Side chain changes in a minibinder against a thioredoxin-like protein

The target is a thioredoxin-like fold domain-containing protein from Bacillota: MKNVVMLITDWCPHCKRASSWMEELINENPEYSKVEVRVIDEEKEPEAAKKYDYYYVPTYYVGETKVHEGVPTKEIVKNVFEKALE

The starting design is a minibinder of 71 residues: QSFEEMMERFWRRVRELSDEEVERKMEAMPAASAFLALSSRGRRAFVERVARREGEEAARARFEEFARALQ

Modelled complex:
Amino acid sequence: MKNVVMLITDWCPHCKRASSWMEELINENPEYSKVEVRVIDEEKEPEAAKKYDYYYVPTYYVGETKVHEGVPTKEIVKNVFEKALE
Amino acid sequence: QSFEEMMERFWRRVRELSDEEVERKMEAMPAASAFLALSSRGRRAFVERVARREGEEAARARFEEFARALQ
């Protein structure tokens, strides 16, 4: 199982949508709660965030691999959990 | 007023909108949805590219067009 990093800004509506979808997905499949997701807000943790290569938020990394950058869908967020559980 | 000050005022206004207002505006205007996904680095890169290519006044006009879409 791999760790997940989620890069966000606190004002981005797409980041809020993605967070809500993660909550929904965990409710629908409790196995997803085993995935540890580190949320990095680029304004609160700029030094941590700048280690990642992105221009759009939310951005998801599973391990060291960027699996998504930009406007998400619930299916994209589900795929992040699935990749972390592989 | 500098371009940076205009950008800061715009994003401050976006932060003042309720989640419901933002959702309605994004559904009405798909271009606003993509614009709102920009990170801080992404916003800077966008502004620099438009300003370099079309001039600072054109970059402000494009930005104000997006800002109006969110009002």

The target site combines helix residues Pro13, His14, Lys16 and Arg17 with loops carrying Asp10, Trp11, Glu42, Glu43 and the stretch from Asp53 to Val57. The binder meets it with four helices and the loop joining the third to the fourth. All structures and binding outcomes here are computed predictions, and none is measured in an experiment.

Each step makes one change to the current lead, the best binder so far, beginning with the starting design.

Q: Changing arginine 15 to glutamate would impair predicted recognition of the target. True?

A: True, recognition is predicted to suffer. In the binder's first helix, Arg15 forms salt bridges with target Asp10 and Glu43 and rests against target Trp11. The variant has no reliable placement, plausibly because glutamate brings a negative charge toward those acids.

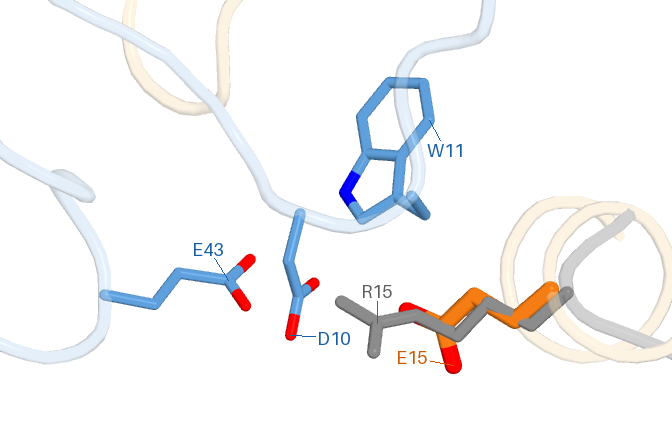
Arginine 15 to glutamate, with the old side chain in gray, the new one in orange and target Asp10, Trp11 and Glu43 in blue. Dashes in these pictures mark polar contacts in a single prediction; the text counts only contacts that most of the models share.

Q: What consequence does changing alanine 37 to leucine have for binding?

A: Predicted binding becomes weaker. Ala37, in the binder's third helix, makes a backbone-to-backbone hydrogen bond with target Val57. With leucine the bound arrangement is uncertain, and so close an approach may leave little room for a larger side chain.

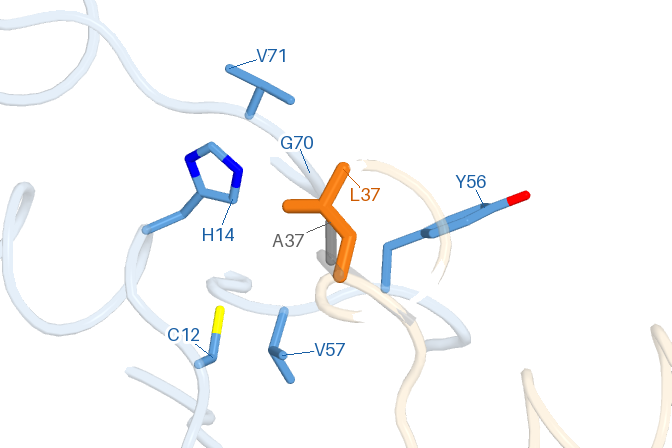
Alanine 37 to leucine, near target His14, Tyr56, Val57 and Val71.

Q: Would the binder bind better or worse after changing methionine 26 to glutamine?

A: Worse, by prediction. Met26, in the binder's second helix, lies against target Pro13 and His14. Glutamine is similar in length but polar, and probably suits those rings less well, although its own contacts cannot be assigned with confidence.

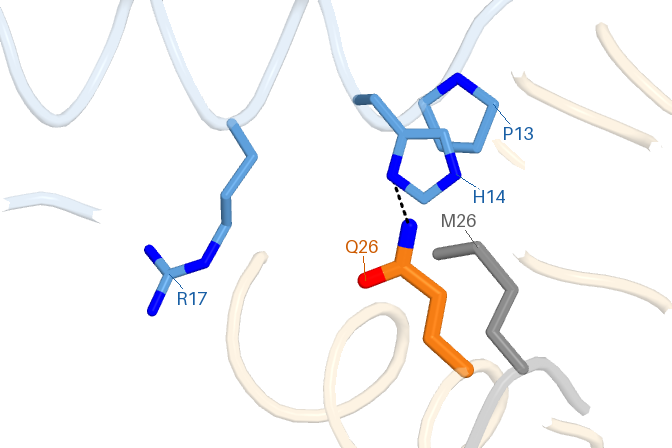
Methionine 26 to glutamine, with target Pro13, His14 and Arg17.

Q: Does the alanine 37 to isoleucine variant retain, exceed or fall short of the current lead's binding?

A: It is predicted to fall short. Alanine allows the backbone bond to target Val57, whereas isoleucine yields no dependable complex. Its branched bulk may hinder the two backbones from meeting.

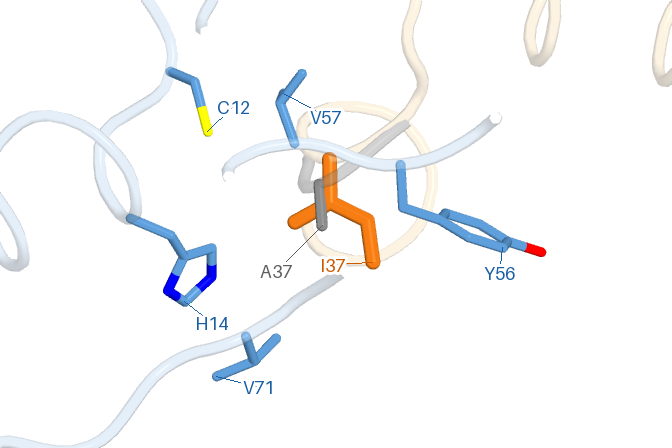
Alanine 37 to isoleucine, among target Cys12, His14, Tyr56 and Val57.

Q: What does changing arginine 43 to tryptophan do to affinity?

A: Nothing meaningful; predicted affinity holds steady, and the change is not kept. Arg43, in the binder's fourth helix, only grazes target Trp11, and tryptophan finds no lasting contact. Among nearby shifts, binder Arg41 trades its salt bridge with target Asp53 for hydrogen bonds to the backbone of target Ala49 and Tyr52.

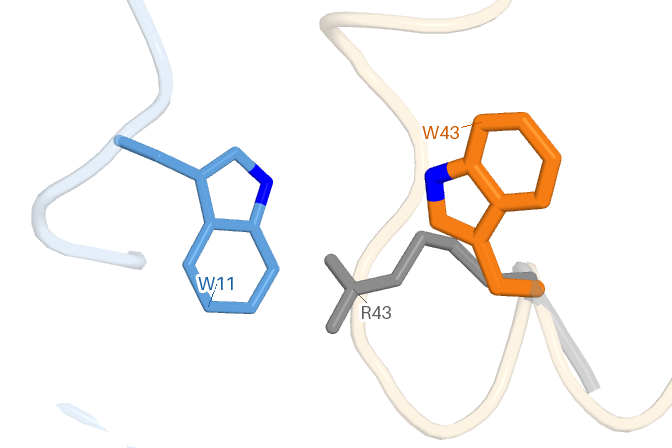
Arginine 43 to tryptophan, with target Trp11.

Q: Changing alanine 32 to leucine would impair predicted recognition. True?

A: Not true; recognition is predicted to improve, and this variant becomes the current lead. Neither residue, in the binder's third helix, keeps in touch with the target, so contacts do not explain the gain. Leucine might improve packing within the binder itself.

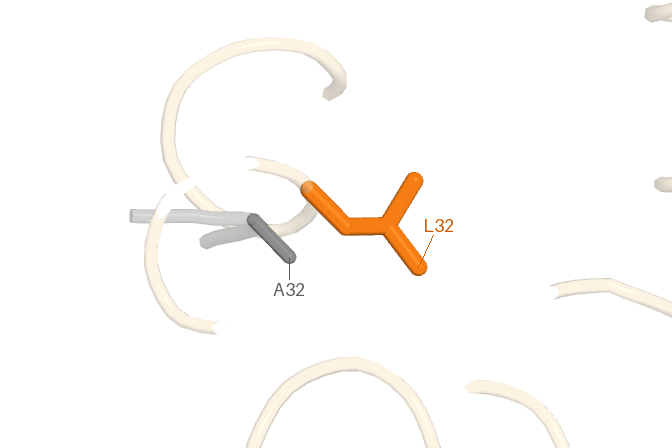
Alanine 32 to leucine, with no target residue close enough to draw.

Q: What consequence does changing serine 39 to aspartate have for binding?

A: Predicted binding becomes much weaker. From the binder's loop, Ser39 nestles against target Tyr54 and Tyr55, and both its backbone and its hydroxyl hydrogen-bond to the backbone of Tyr55. The variant cannot be placed reliably. Aspartate is larger, charged and unable to donate a side-chain hydrogen bond, any of which could matter.

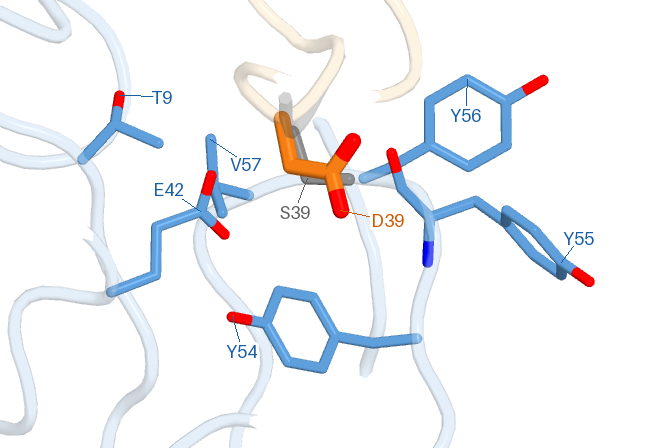
Serine 39 to aspartate, beside target Glu42, Tyr54 and Tyr55.

Q: Would the binder bind better or worse after changing glycine 42 to asparagine?

A: Worse, the prediction suggests. Gly42, in the binder's fourth helix, just brushes target Tyr55, while asparagine leans on that residue and hydrogen-bonds to its backbone. Binder Arg41 gains contact with target Tyr54 but loses its hold on Asp53 and its packing against Tyr55, so the added side chain may displace its neighbor.

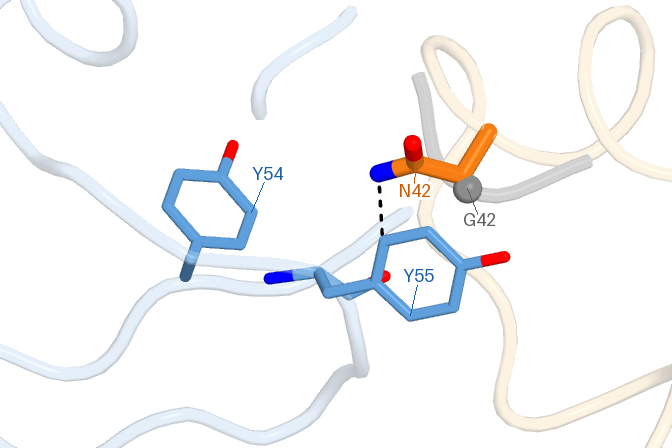
Glycine 42 to asparagine, with target Tyr54 and Tyr55.

Q: Does the serine 39 to leucine variant retain, exceed or fall short of the current lead's binding?

A: It falls far short in prediction, with no trustworthy bound arrangement. Leucine lacks the hydroxyl that bonds to the backbone of target Tyr55, and it needs more space. Since it is neutral, charge alone is unlikely to explain this position's sensitivity.

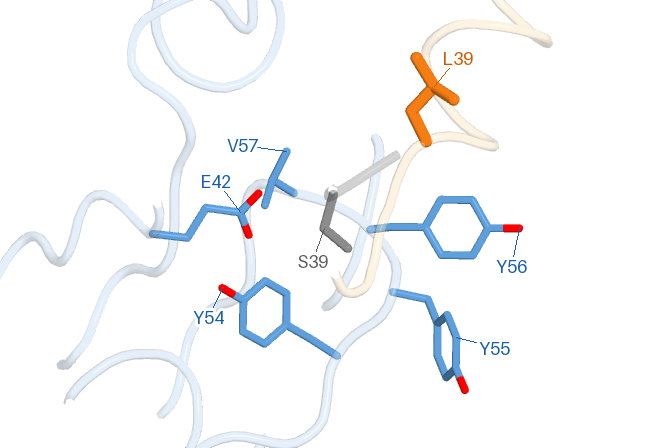
Serine 39 to leucine, laid onto the earlier design's pose, with target Glu42, Tyr54 and Tyr55.

Q: What does changing serine 39 to tyrosine do to affinity?

A: It lowers predicted affinity sharply and leaves the binder's placement in doubt. Tyrosine has a hydroxyl, but at the far end of a large ring, where it probably cannot replace serine's bond to the backbone of target Tyr55.

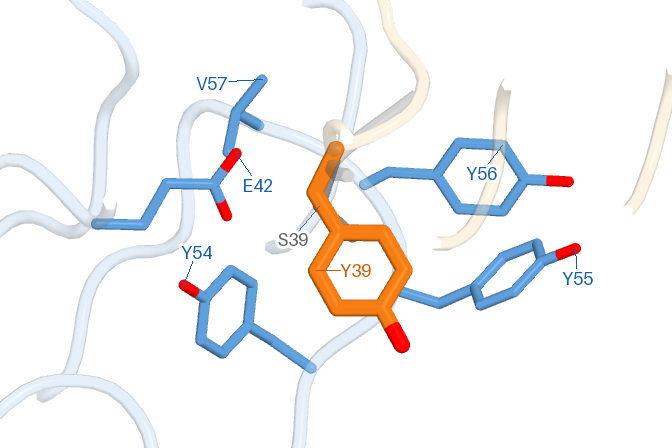
Serine 39 to tyrosine, near target Glu42, Tyr54, Tyr55 and Tyr56.

Q: Changing the binder's tryptophan 11 to lysine would impair predicted recognition. True?

A: Not true; predicted recognition improves greatly, and Lys11 joins Leu32 in the current lead. The old tryptophan, in the first helix, sits against the target's own Trp11. Lysine keeps that contact and adds a salt bridge to target Glu43, so its long carbon chain and positive tip seem well suited to a ring beside an acid. Binder Met7 also gains contact with target Trp11, and binder Glu23 adds packing against target Arg17.

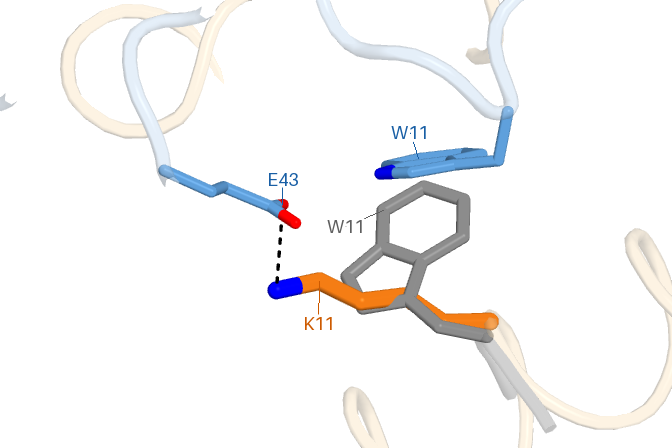
Binder tryptophan 11 to lysine, with target Trp11 and Glu43.

Q: What consequence does changing serine 39 to phenylalanine have for binding?

A: Predicted binding becomes far weaker. Phenylalanine keeps the backbone pairing with target Tyr55 and touches target Glu42, Tyr54 and Tyr55, but serine's side-chain hydrogen bond is gone. Binder Arg15 loses its bridge to target Glu43, and binder Arg41 its bonds to target Asp53 and Tyr55. The replacements all suggest a need for small size, a well-placed hydroxyl or both.

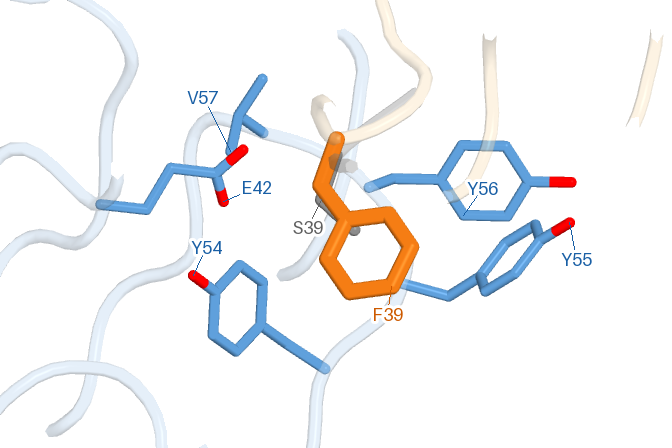
Serine 39 to phenylalanine, with target Glu42, Tyr54 and Tyr55.

Q: Would the binder bind better or worse after changing glycine 42 to tyrosine?

A: Much worse, by prediction. The ring makes fuller contact with target Tyr55 than glycine does, but binder Ser39 loses its own packing there. Binder Arg15 and Arg41 give up salt bridges to target Glu43 and Asp53, respectively, and new hydrogen bonds from binder Ser40 and Arg41 apparently fail to compensate.

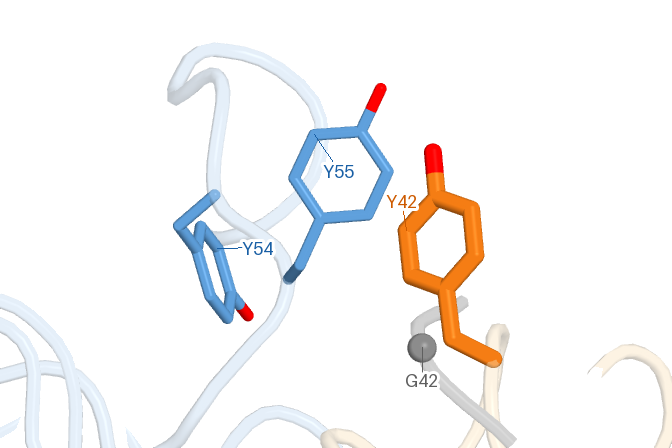
Glycine 42 to tyrosine, beside target Tyr54 and Tyr55.

Q: Does the valine 14 to phenylalanine variant retain, exceed or fall short of the current lead's binding?

A: Its computed binding falls far short. Val14, in the binder's first helix, already touches target Trp11. Phenylalanine also reaches target Pro13, while binder Glu23 loses its packing against target Arg17. These shifts hardly explain so large a drop, though crowding is possible.

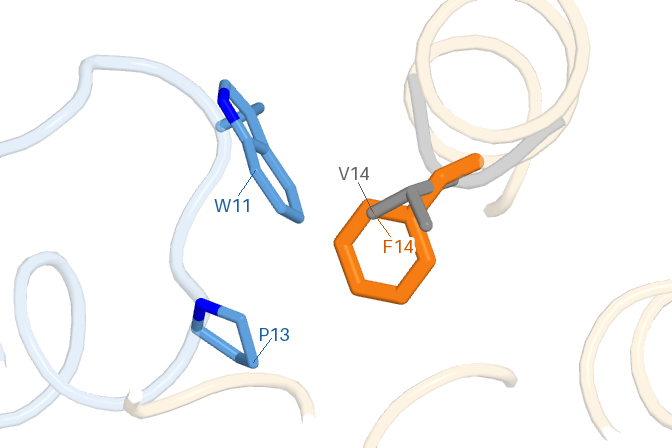
Valine 14 to phenylalanine, with target Trp11 and Pro13.

Q: What does changing alanine 37 to methionine do to affinity?

A: It lowers predicted affinity greatly. The backbone bond to target Val57 survives, and methionine adds contacts with target His14, Tyr56, Gly70 and Val71, while packing between binder Glu23 and target Arg17 is lost. The added contacts may reflect a side chain squeezed into too little space.

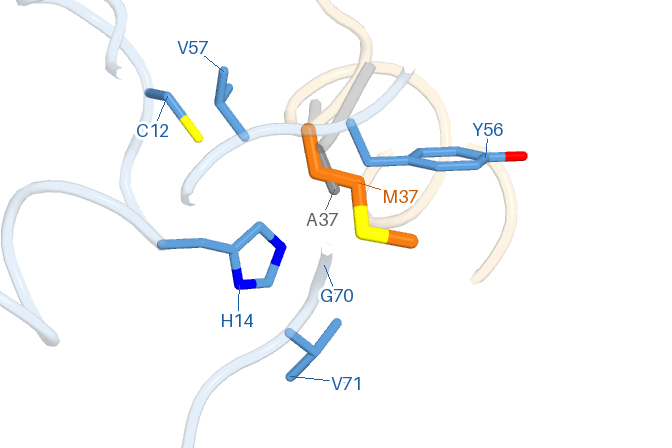
Alanine 37 to methionine, among target His14, Tyr56, Val57, Gly70 and Val71.

Q: With Lys11 and Leu32 now in the binder, changing alanine 37 to leucine would impair predicted recognition. True?

A: True, predicted recognition is severely impaired. This time leucine can be placed, keeping the backbone bond to target Val57 and reaching target His14, Gly70 and Val71. Its loss in both backgrounds supports a local limit on size.

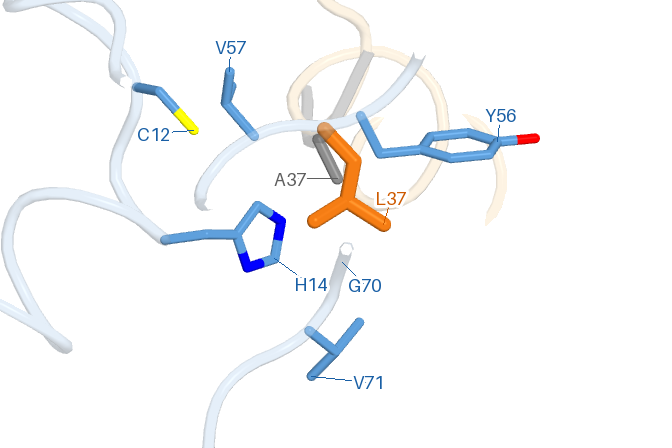
Alanine 37 to leucine, with target His14, Val57, Gly70 and Val71.

Q: What consequence does changing glycine 42 to methionine have for binding?

A: Binding is expected to become much weaker. Like tyrosine, methionine settles against target Tyr55 at the expense of binder Ser39's packing, and the same salt bridges disappear. Polar, aromatic and flexible replacements all fare worse, suggesting that glycine leaves room its neighbors need.

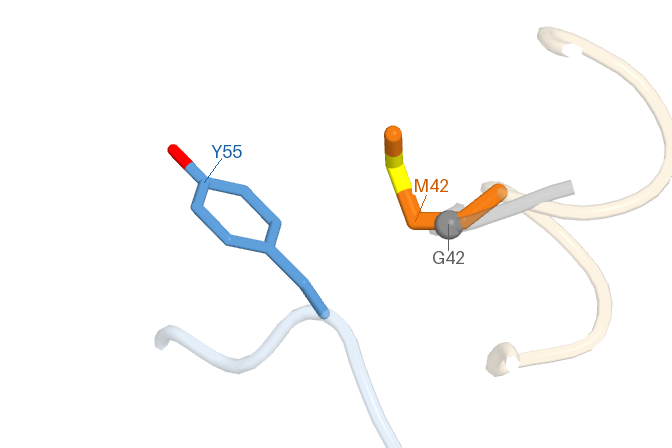
Glycine 42 to methionine, next to target Tyr55.

Q: Would the binder bind better or worse after changing phenylalanine 10 to isoleucine?

A: Better, by prediction, and Ile10 enters the current lead. Phe10, in the binder's first helix, touches target Trp11, whereas isoleucine has no persistent target contact. Binder Arg15 also loses its bridge to target Glu43, and binder Arg43 its contact with target Trp11. These losses leave the improvement unexplained.

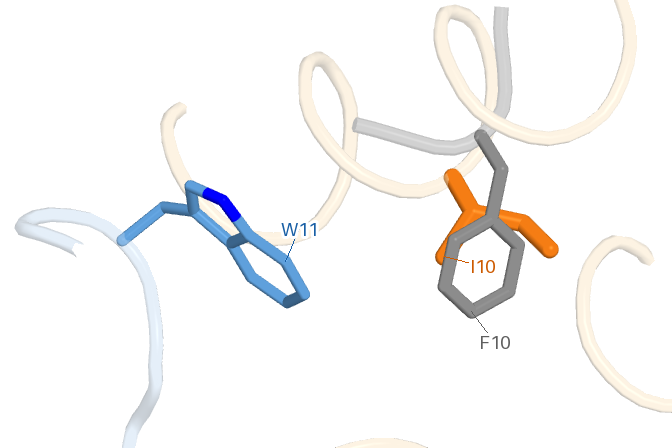
Phenylalanine 10 to isoleucine, with target Trp11.

Q: Does the alanine 37 to glycine variant retain, exceed or fall short of the current lead's binding?

A: It is predicted to retain it, and alanine stays. Glycine preserves the backbone bond to target Val57, and binder Leu36 gains contact with target Trp11. Alanine's methyl group thus seems dispensable, as expected if this position works mainly through its backbone.

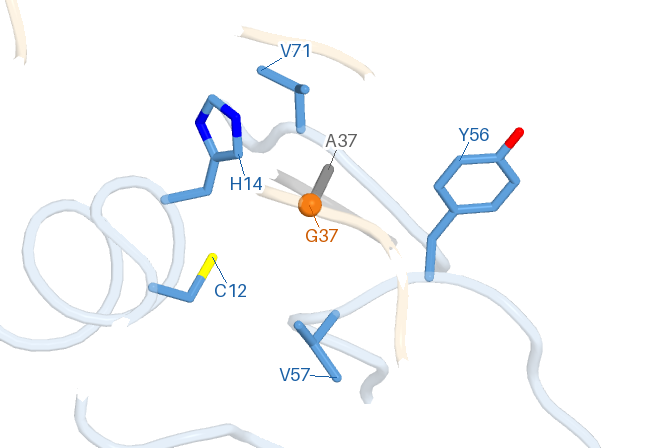
Alanine 37 to glycine, near target His14, Tyr56 and Val57.

The best design in this ranked series combines alanine 32 to leucine, tryptophan 11 to lysine and phenylalanine 10 to isoleucine, and is predicted to bind far better than the start.

Its sequence is: QSFEEMMERIKRRVRELSDEEVERKMEAMPALSAFLALSSRGRRAFVERVARREGEEAARARFEEFARALQ

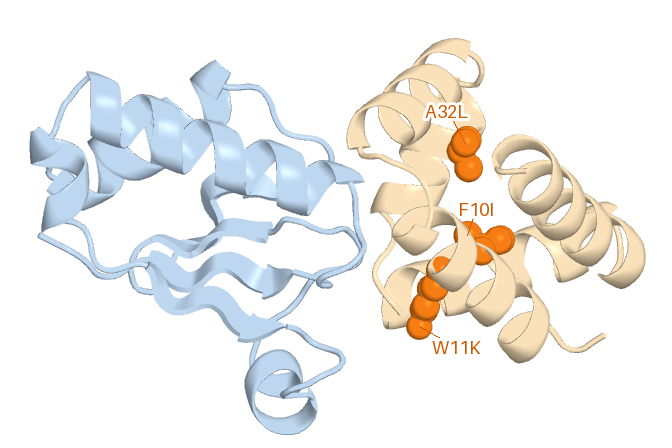
The whole final complex, with the target in pale blue, the binder in pale orange and side chains that differ from the start as orange spheres.

Around target Trp11, the predictions favor long, positive side chains that touch the ring and reach an acid: binder Lys11 pairs with target Glu43, and binder Arg15 with target Asp10. Nearby, binder Ile10 and Val14 are each preferred to phenylalanine. Away from direct contact, leucine is preferred to alanine at binder position 32.

Along the target helix, binder Val22, Met26 and Leu36 give Pro13 a nonpolar cover, and binder Ser33 hydrogen-bonds to His14. Binder Asp19 and Glu23 pair with target Lys16 and Arg17. Of these binder positions only 26 is varied, so the others' roles rest on the modelled structure alone.

Along target Asp53 to Val57, the predictions favor small binder residues that let the backbones meet: alanine or glycine at 37, serine at 39 and glycine at 42. Around them, binder Leu38 meets target Tyr56, binder Ser40 bonds to target Glu42, and binder Arg41 bridges to target Asp53 while joining binder Ala45 against target Tyr55.

The predictions argue against an acid at binder position 15, a polar amide at 26, and added bulk at 14, 37, 39 or 42, even when the larger side chain touches more of the target.